# Fitting a helical minibinder to a Clostridium acetyltransferase

A surface made mostly of beta strands poses an awkward problem for a binder when greasy side chains lie beside acidic ones and exposed backbone. Covering the greasy parts is favorable, but polar groups that lose their water need new partners. The target here, a putative beta-lysine N-acetyltransferase from Clostridium grantii (possibly one domain of it), presented such a surface to a 79-residue minibinder.

Target sequence: MCEVYKKVFETYHFPIFNEDYIEKTMNQNLIYFSIKNKEKIVSLSSTEMDYTSKSVEMTDFATLSEYRGKGFSVFLLNKMEEEMRQKNFHVAYTIARAVSYGMNITFSKLNYKYAGTLINNTNISGDLESMNVWYKILD

Starting binder: SSRRSRAERKLRLAIQVAMRIWQKLTRRRRREREDRFGEEDKDDEEERRYTRQFFLQLLQIFFRMLSDAIEEFLQEEED

All structures and binding outcomes described here were computed, not measured.

In the starting model, the binder's first helix laid Val17, Ile21 and Leu25 across target Val91, Tyr93, Ile95 and Leu118, while its Arg20 and Lys24 formed salt bridges to an acidic patch of target Glu48, Asp50 and Glu57. The second helix followed the target from Tyr114 to Asn121 and also reached its Tyr135. Each variant was made from the working design, meaning the best binder found up to that point.

Variant 1. Against the starting design, Arg36→Met, Leu58→Ile, Ile61→Leu and Arg64→Ile together likely lost on binding. Binder Leu58, Ile61 and Arg64 had covered the target strand from Tyr114 to Leu118, while Arg36 had no lasting partner. The variant could not be placed reliably. Even swapping leucine and isoleucine moves a branch point and might spoil a close fit, but no single substitution could be blamed.

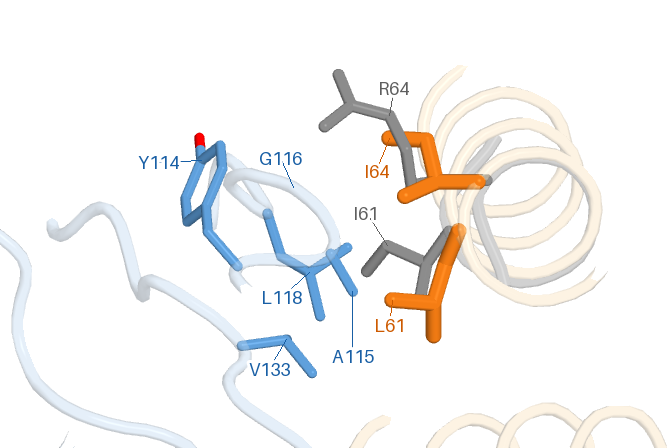
Ile61→Leu and Arg64→Ile, with old side chains in gray, new ones in orange, and target Tyr114, Ala115, Gly116, Leu118 and Val133 in blue. These views use one predicted model apiece and draw its polar contacts as dashes; a bond that most other predictions lack is treated as absent in the text.

Variant 2. The combination of Arg20→Phe, Lys24→Glu, Arg28→Glu and Gln57→Phe was compared with the working design, and its predicted binding was judged worse. Binder Arg20 had paired with target Asp50, and binder Lys24 with target Glu48 and Glu57. No trustworthy pose emerged. Removing those positive charges and facing acid with acid plausibly hurt, though changing Gln57, which had hydrogen-bonded to the target backbone, may also have contributed.

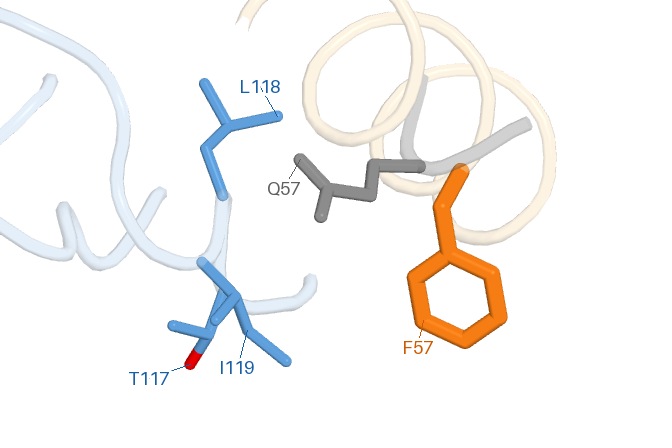
Gln57→Phe, laid onto the earlier design's pose, beside target Thr117, Leu118 and Ile119.

Variant 3. Computationally, the binder carrying Arg29→Phe bound far more favorably than the working design. Neither side chain at this first-helix position kept steady contact with the target. Elsewhere, binder Val17 gained packing against target Tyr135 and binder Phe54 against target Leu118, while binder Lys24 stopped packing against target Glu57. The effect may have been indirect, as the contacts did not explain its size. Phe29 was carried forward.

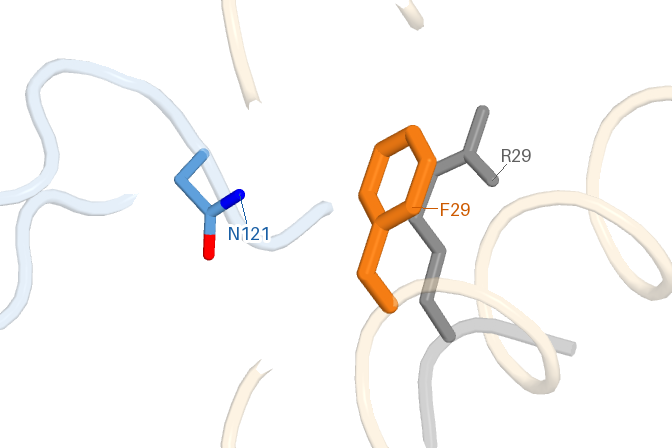
Arg29→Phe, shown with target Asn121.

Variant 4. As I read the prediction, Arg36→Met was a non-event for binding. The arginine, on the first helix, had only grazed target Leu128, and methionine found no steady partner. Little seems to have been lost or gained, and the working design kept Arg36.

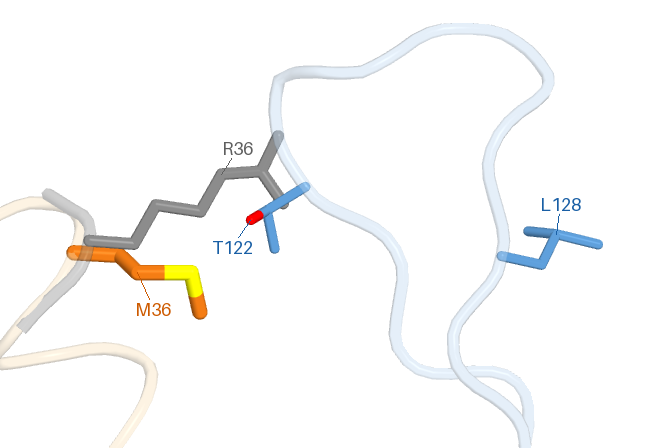
Arg36→Met, shown with target Thr122 and Leu128.

Variant 5. Predicted affinity after Phe54→Trp stood below that of the working design. On the second helix, the larger ring kept phenylalanine's contact with target Leu118 and also reached target Asn120. However, binder Tyr50, a turn away, lost its hydrogen bond to the backbone of target Asn121. The extra bulk may have disturbed a neighbor worth more than the new contact.

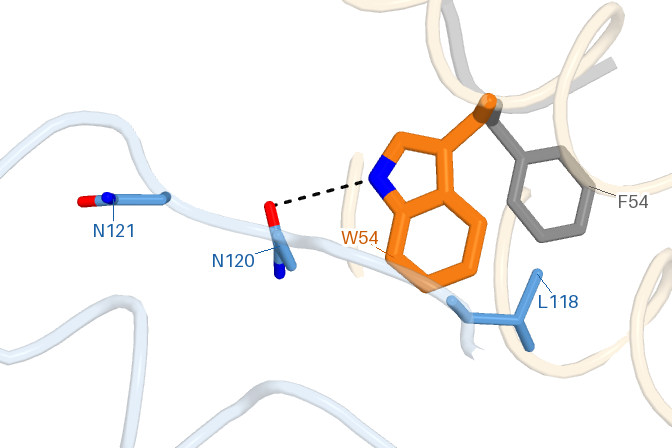
Phe54→Trp beside target Leu118, Asn120 and Asn121.

Variant 6. With Gln16→His, Arg28→Phe, Gln57→Val and Arg64→Val, the expected strength of binding shrank sharply. Binder Gln16 and Gln57 had hydrogen-bonded to the target backbone at Ser53 and Ile119, while the arginines had rested against target Ile95 and Ala115. The changes stripped polar groups from both helices, but the resulting pose was too uncertain to show which mattered.

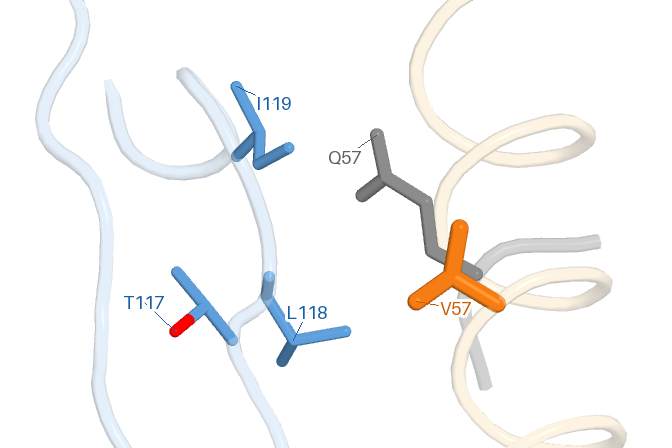
Gln57→Val, superimposed on the earlier design's pose, with target Thr117, Leu118 and Ile119.

Variant 7. Against the working design, Arg28→Gln, Phe29→Ile, Tyr50→Leu and Ile61→Arg were predicted to lose heavily on binding. Binder Ile61 had sat on target Ala115, Gly116 and Leu118, a nonpolar patch that probably had little to offer a long, charged arginine. The variant also gave up Phe29 and the hydroxyl of binder Tyr50. Its placement was unreliable, and these possible causes could not be separated.

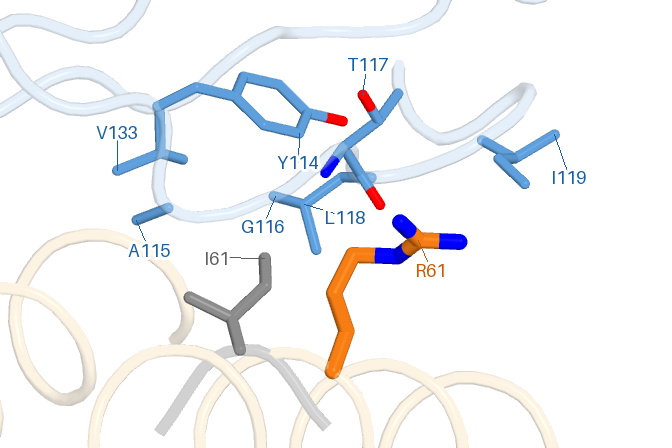
Ile61→Arg, laid onto the earlier design's pose, with target Tyr114 through Ile119 and Val133.

Variant 8. When Val17→Tyr was weighed against the working design, its modelled binding was judged worse. This first-helix valine had nestled against target Val91, Tyr93 and Tyr135. Tyrosine met target His90, Val91 and Ile137 instead, exactly the residues with which binder Leu13 lost contact. The big ring apparently displaced its neighbor, and gains elsewhere, including a hydrogen bond from binder Asp68 to target Tyr135, did not compensate.

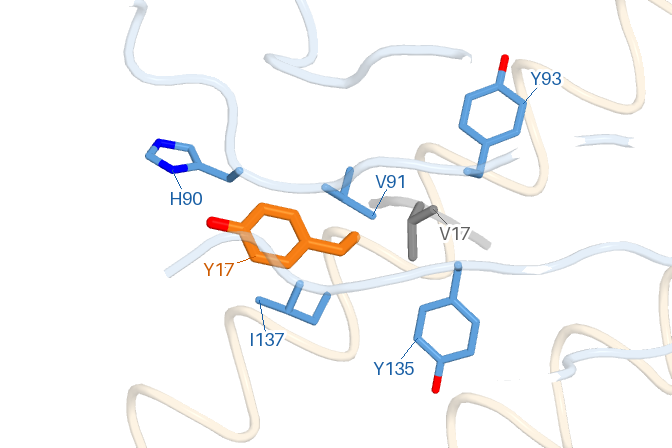
Val17→Tyr among target His90, Val91, Tyr93, Tyr135 and Ile137.

Variant 9. Computationally, the binder carrying Leu13→Ile, Ala14→Leu, Gln16→Arg and Tyr50→Asn bound less favorably than the working design. The new Leu14 reached target Tyr135 and Ile137, but binder Ile13 held only target His90, letting go of Val91 and Ile137. The hydrogen bonds from binder positions 16 and 50 to the target backbone also disappeared. These losses presumably outweighed the added packing, although no substitution was tested alone.

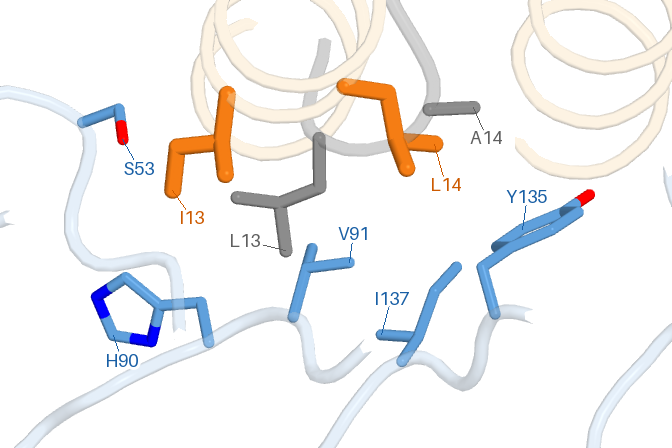
Leu13→Ile and Ala14→Leu with target Ser53, His90, Val91, Tyr135 and Ile137.

Variant 10. The way I saw it, the set of Glu32→Leu, Tyr50→Ser, Ile61→Tyr and Arg64→Ser was a large loss for predicted binding. Binder Glu32 and Tyr50 had engaged target Thr122 and Asn121, while binder Ile61 and Arg64 had converged on target Ala115. Tyrosine may have been too bulky at position 61, but without a dependable model of the complex that remained a guess.

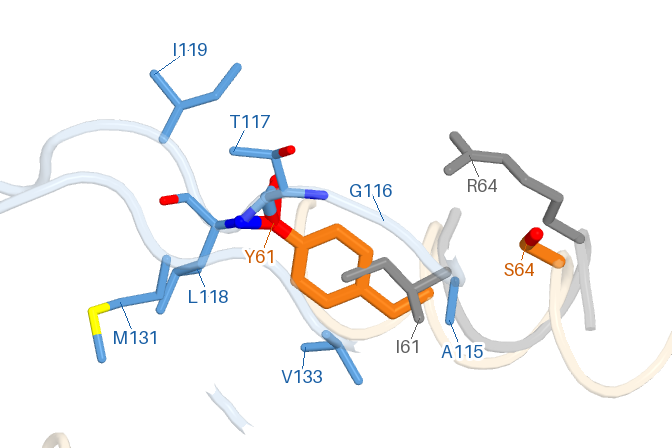
Ile61→Tyr and Arg64→Ser with target Ala115 through Ile119, Met131 and Val133.

Variant 11. Computed affinity after Arg64→Val fell below that of the working design. Both side chains lay against target Ala115, so the contacts did not account for the drop. Valine branches close to the backbone and generally suits helices less well than arginine. It also lacks a polar group, and either property might have mattered on the second helix.

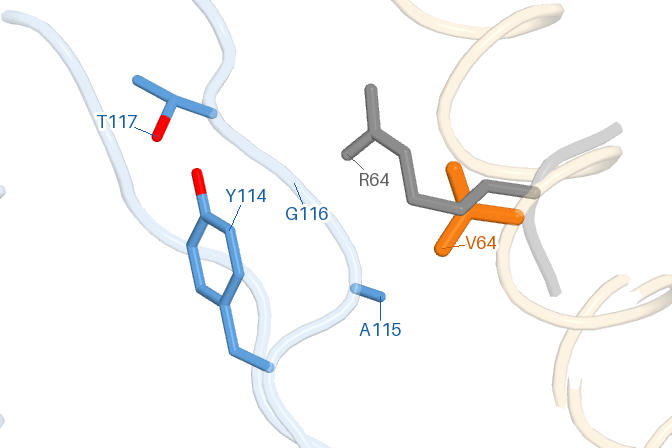
Arg64→Val beside target Tyr114, Ala115, Gly116 and Thr117.

Variant 12. For Arg64→Asn, the predicted strength of binding persisted at about the same level. Asparagine exchanged arginine's packing against target Ala115 for a hydrogen bond to that residue's backbone. Set beside the valine result, this suggested that the position could do without length or positive charge if a polar contact took their place. The working design retained Arg64.

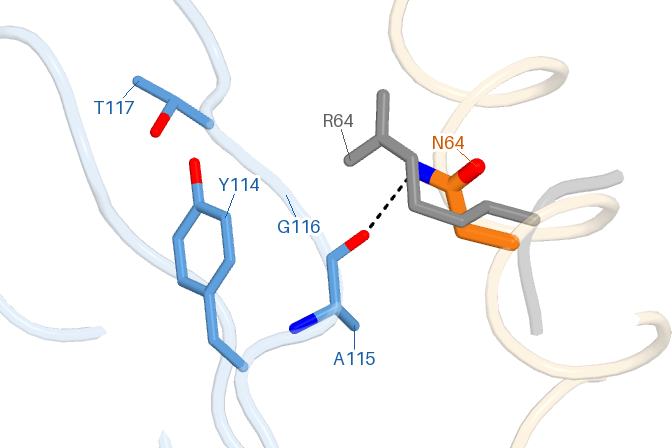
Arg64→Asn beside target Tyr114, Ala115, Gly116 and Thr117.

Variant 13. Against the working design, Glu32→Arg, Phe54→Val, Gln57→Thr and Ile61→Tyr lost on predicted binding by a wide margin. Binder Phe54, Gln57 and Ile61 had all gathered around target Leu118, so its covering was extensively reshaped, while the charge facing target Thr122 was reversed. Either could have been costly, and no convincing pose was found to decide between them.

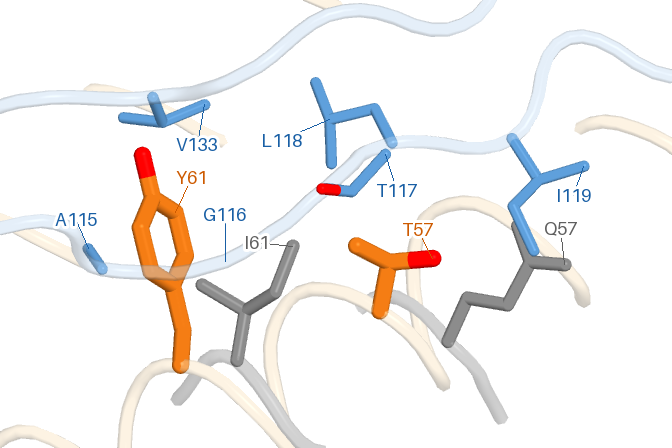
Ile61→Tyr and Gln57→Thr with target Ala115 through Ile119 and Val133.

Variant 14. Gln57→Tyr was compared with the working design, and its computed binding was judged about equivalent. Tyrosine still lay against target Leu118 and Ile119 but lacked glutamine's hydrogen bond to the Ile119 backbone. The broad ring may have repaid in packing what the missing bond cost. It was not adopted.

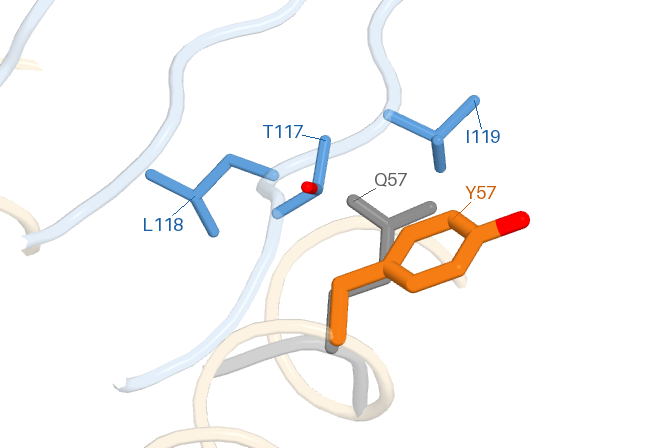
Gln57→Tyr beside target Thr117, Leu118 and Ile119.

Variant 15. Computationally, the binder carrying Gln57→Asp bound more favorably than the working design. Aspartate preserved the packing against target Leu118 and Ile119 and the backbone hydrogen bond, and added contact with target Thr117. A short carboxylate is a good acceptor for a backbone NH, which may explain the fit. The first helix adjusted too, losing some packing while its Lys24 gained a salt bridge to target Asp50. Asp57 joined Phe29 in the working design.

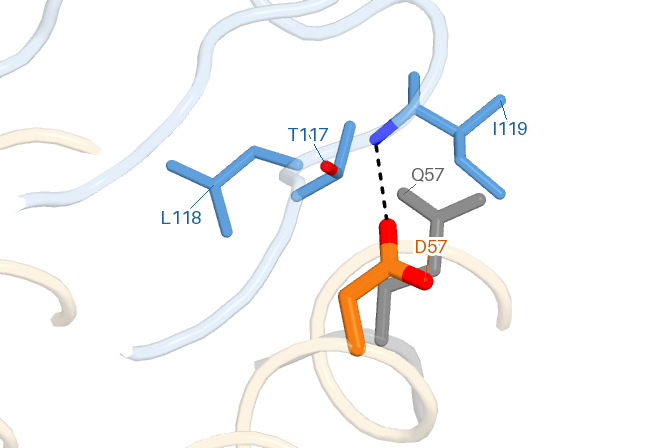
Gln57→Asp beside target Thr117, Leu118 and Ile119.

Variant 16. By my reading of the model, Glu32→Ser was a large loss for binding. The first-helix glutamate had leaned on target Thr122, whereas serine merely brushed target Asn121. Binder Arg28 also lost a hydrogen bond to target Asn121, and binder Lys24 and Leu25 lost packing against target Asp50 and Val133. Glutamate's reach may have steadied this whole stretch of helix.

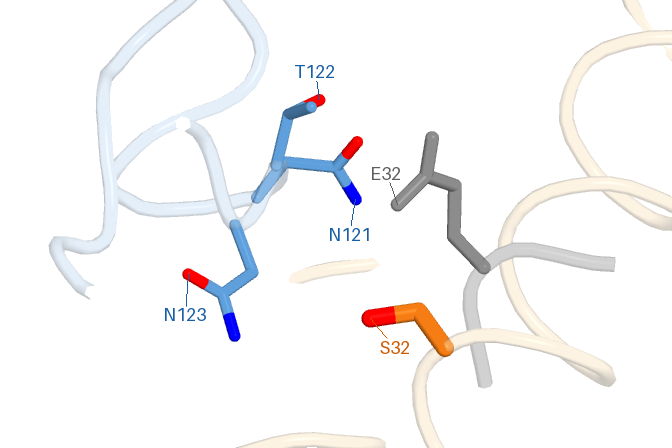
Glu32→Ser near target Asn121, Thr122 and Asn123.

Variant 17. Expected affinity after Asp57→Gly stood far below that of the working design. With no side chain, the position lost its hydrogen bond and its hold on target Thr117 through Ile119, leaving only a faint touch on Leu118. The binder shifted on the target, and its Lys24 lost the salt bridge to target Asp50. Aspartate seems to have been an anchor, though glycine may also have loosened the helix.

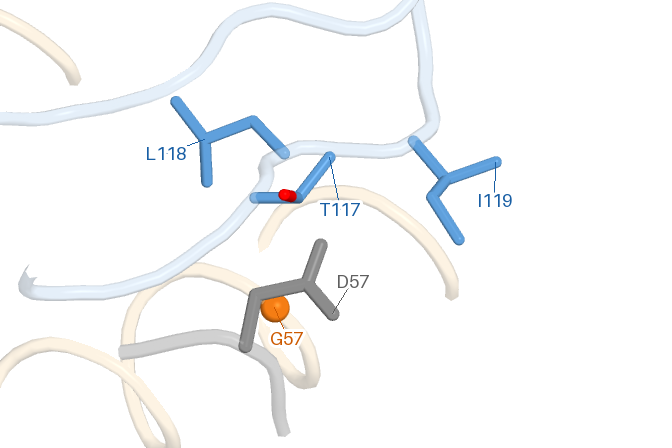
Asp57→Gly beside target Thr117, Leu118 and Ile119.

Variant 18. With Ala14→Arg, Arg36→Leu, Ala69→Phe and Glu72→Gln, the predicted strength of binding grew. Where the alanines had made little or no contact, Arg14 lay against target Ile137 and formed a salt bridge with target Asp139, and Phe69 covered target Tyr135 and Ile137. Binder Leu36 kept arginine's contact with target Leu128 and added Asn123, while Gln72 gave up a salt bridge to target Lys113. Binder Lys24 traded target Asp50 for Glu48. Wider coverage plausibly helped, but the credit belonged to the set, and all four were kept.

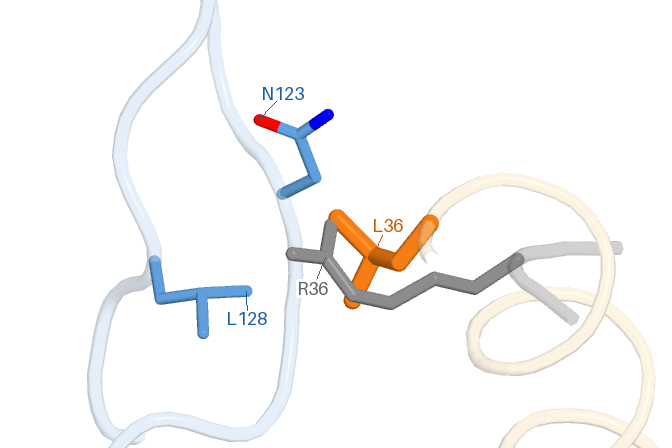
Arg36→Leu beside target Asn123 and Leu128.

This last variant was the best overall. It carried Ala14→Arg, Arg29→Phe, Arg36→Leu, Gln57→Asp, Ala69→Phe and Glu72→Gln, had a confidently modelled interface, and was predicted to bind far better than the starting design.

Final binder: SSRRSRAERKLRLRIQVAMRIWQKLTRRFRREREDLFGEEDKDDEEERRYTRQFFLDLLQIFFRMLSDFIEQFLQEEED

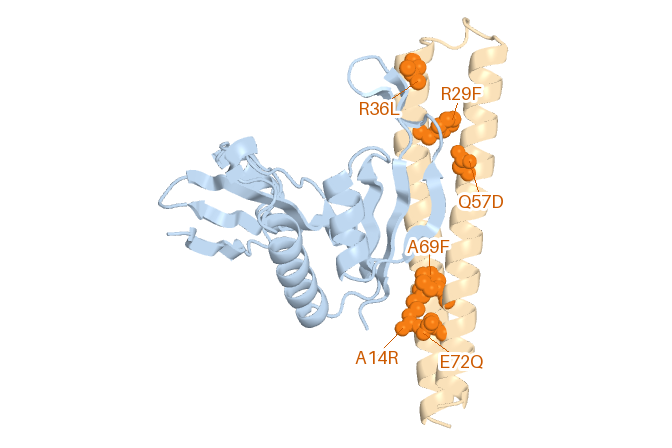
The whole final complex, with the target in pale blue, the binder in pale orange, and side chains that differ from the start as orange spheres.

For this target, the predictions favored a second helix fitted closely around target Leu118 and its strand, using binder Phe54, Asp57 and Ile61. Position 57 did best with a short hydrogen-bond acceptor facing the backbone of target Ile119. Binder Tyr50 supplied another backbone hydrogen bond, and position 64 accepted either arginine or asparagine. Every variant that replaced Ile61 fared worse, though always alongside other substitutions.

On the first helix, the favored design placed aliphatic side chains at 13, 17, 21 and 25, positive charges at 20 and 24 opposite the target's acidic patch, and glutamate at 32 against target Thr122 and Asn123. Phenylalanine was strongly preferred to arginine at 29 despite making no steady contact. Binder Arg14, Leu36 and Phe69 extended the interface and were favored as a group with Gln72. The predictions argued against larger rings at binder positions 17 and 54, valine at 64 and, most strongly among single substitutions, cutting back the side chains at 32 and 57.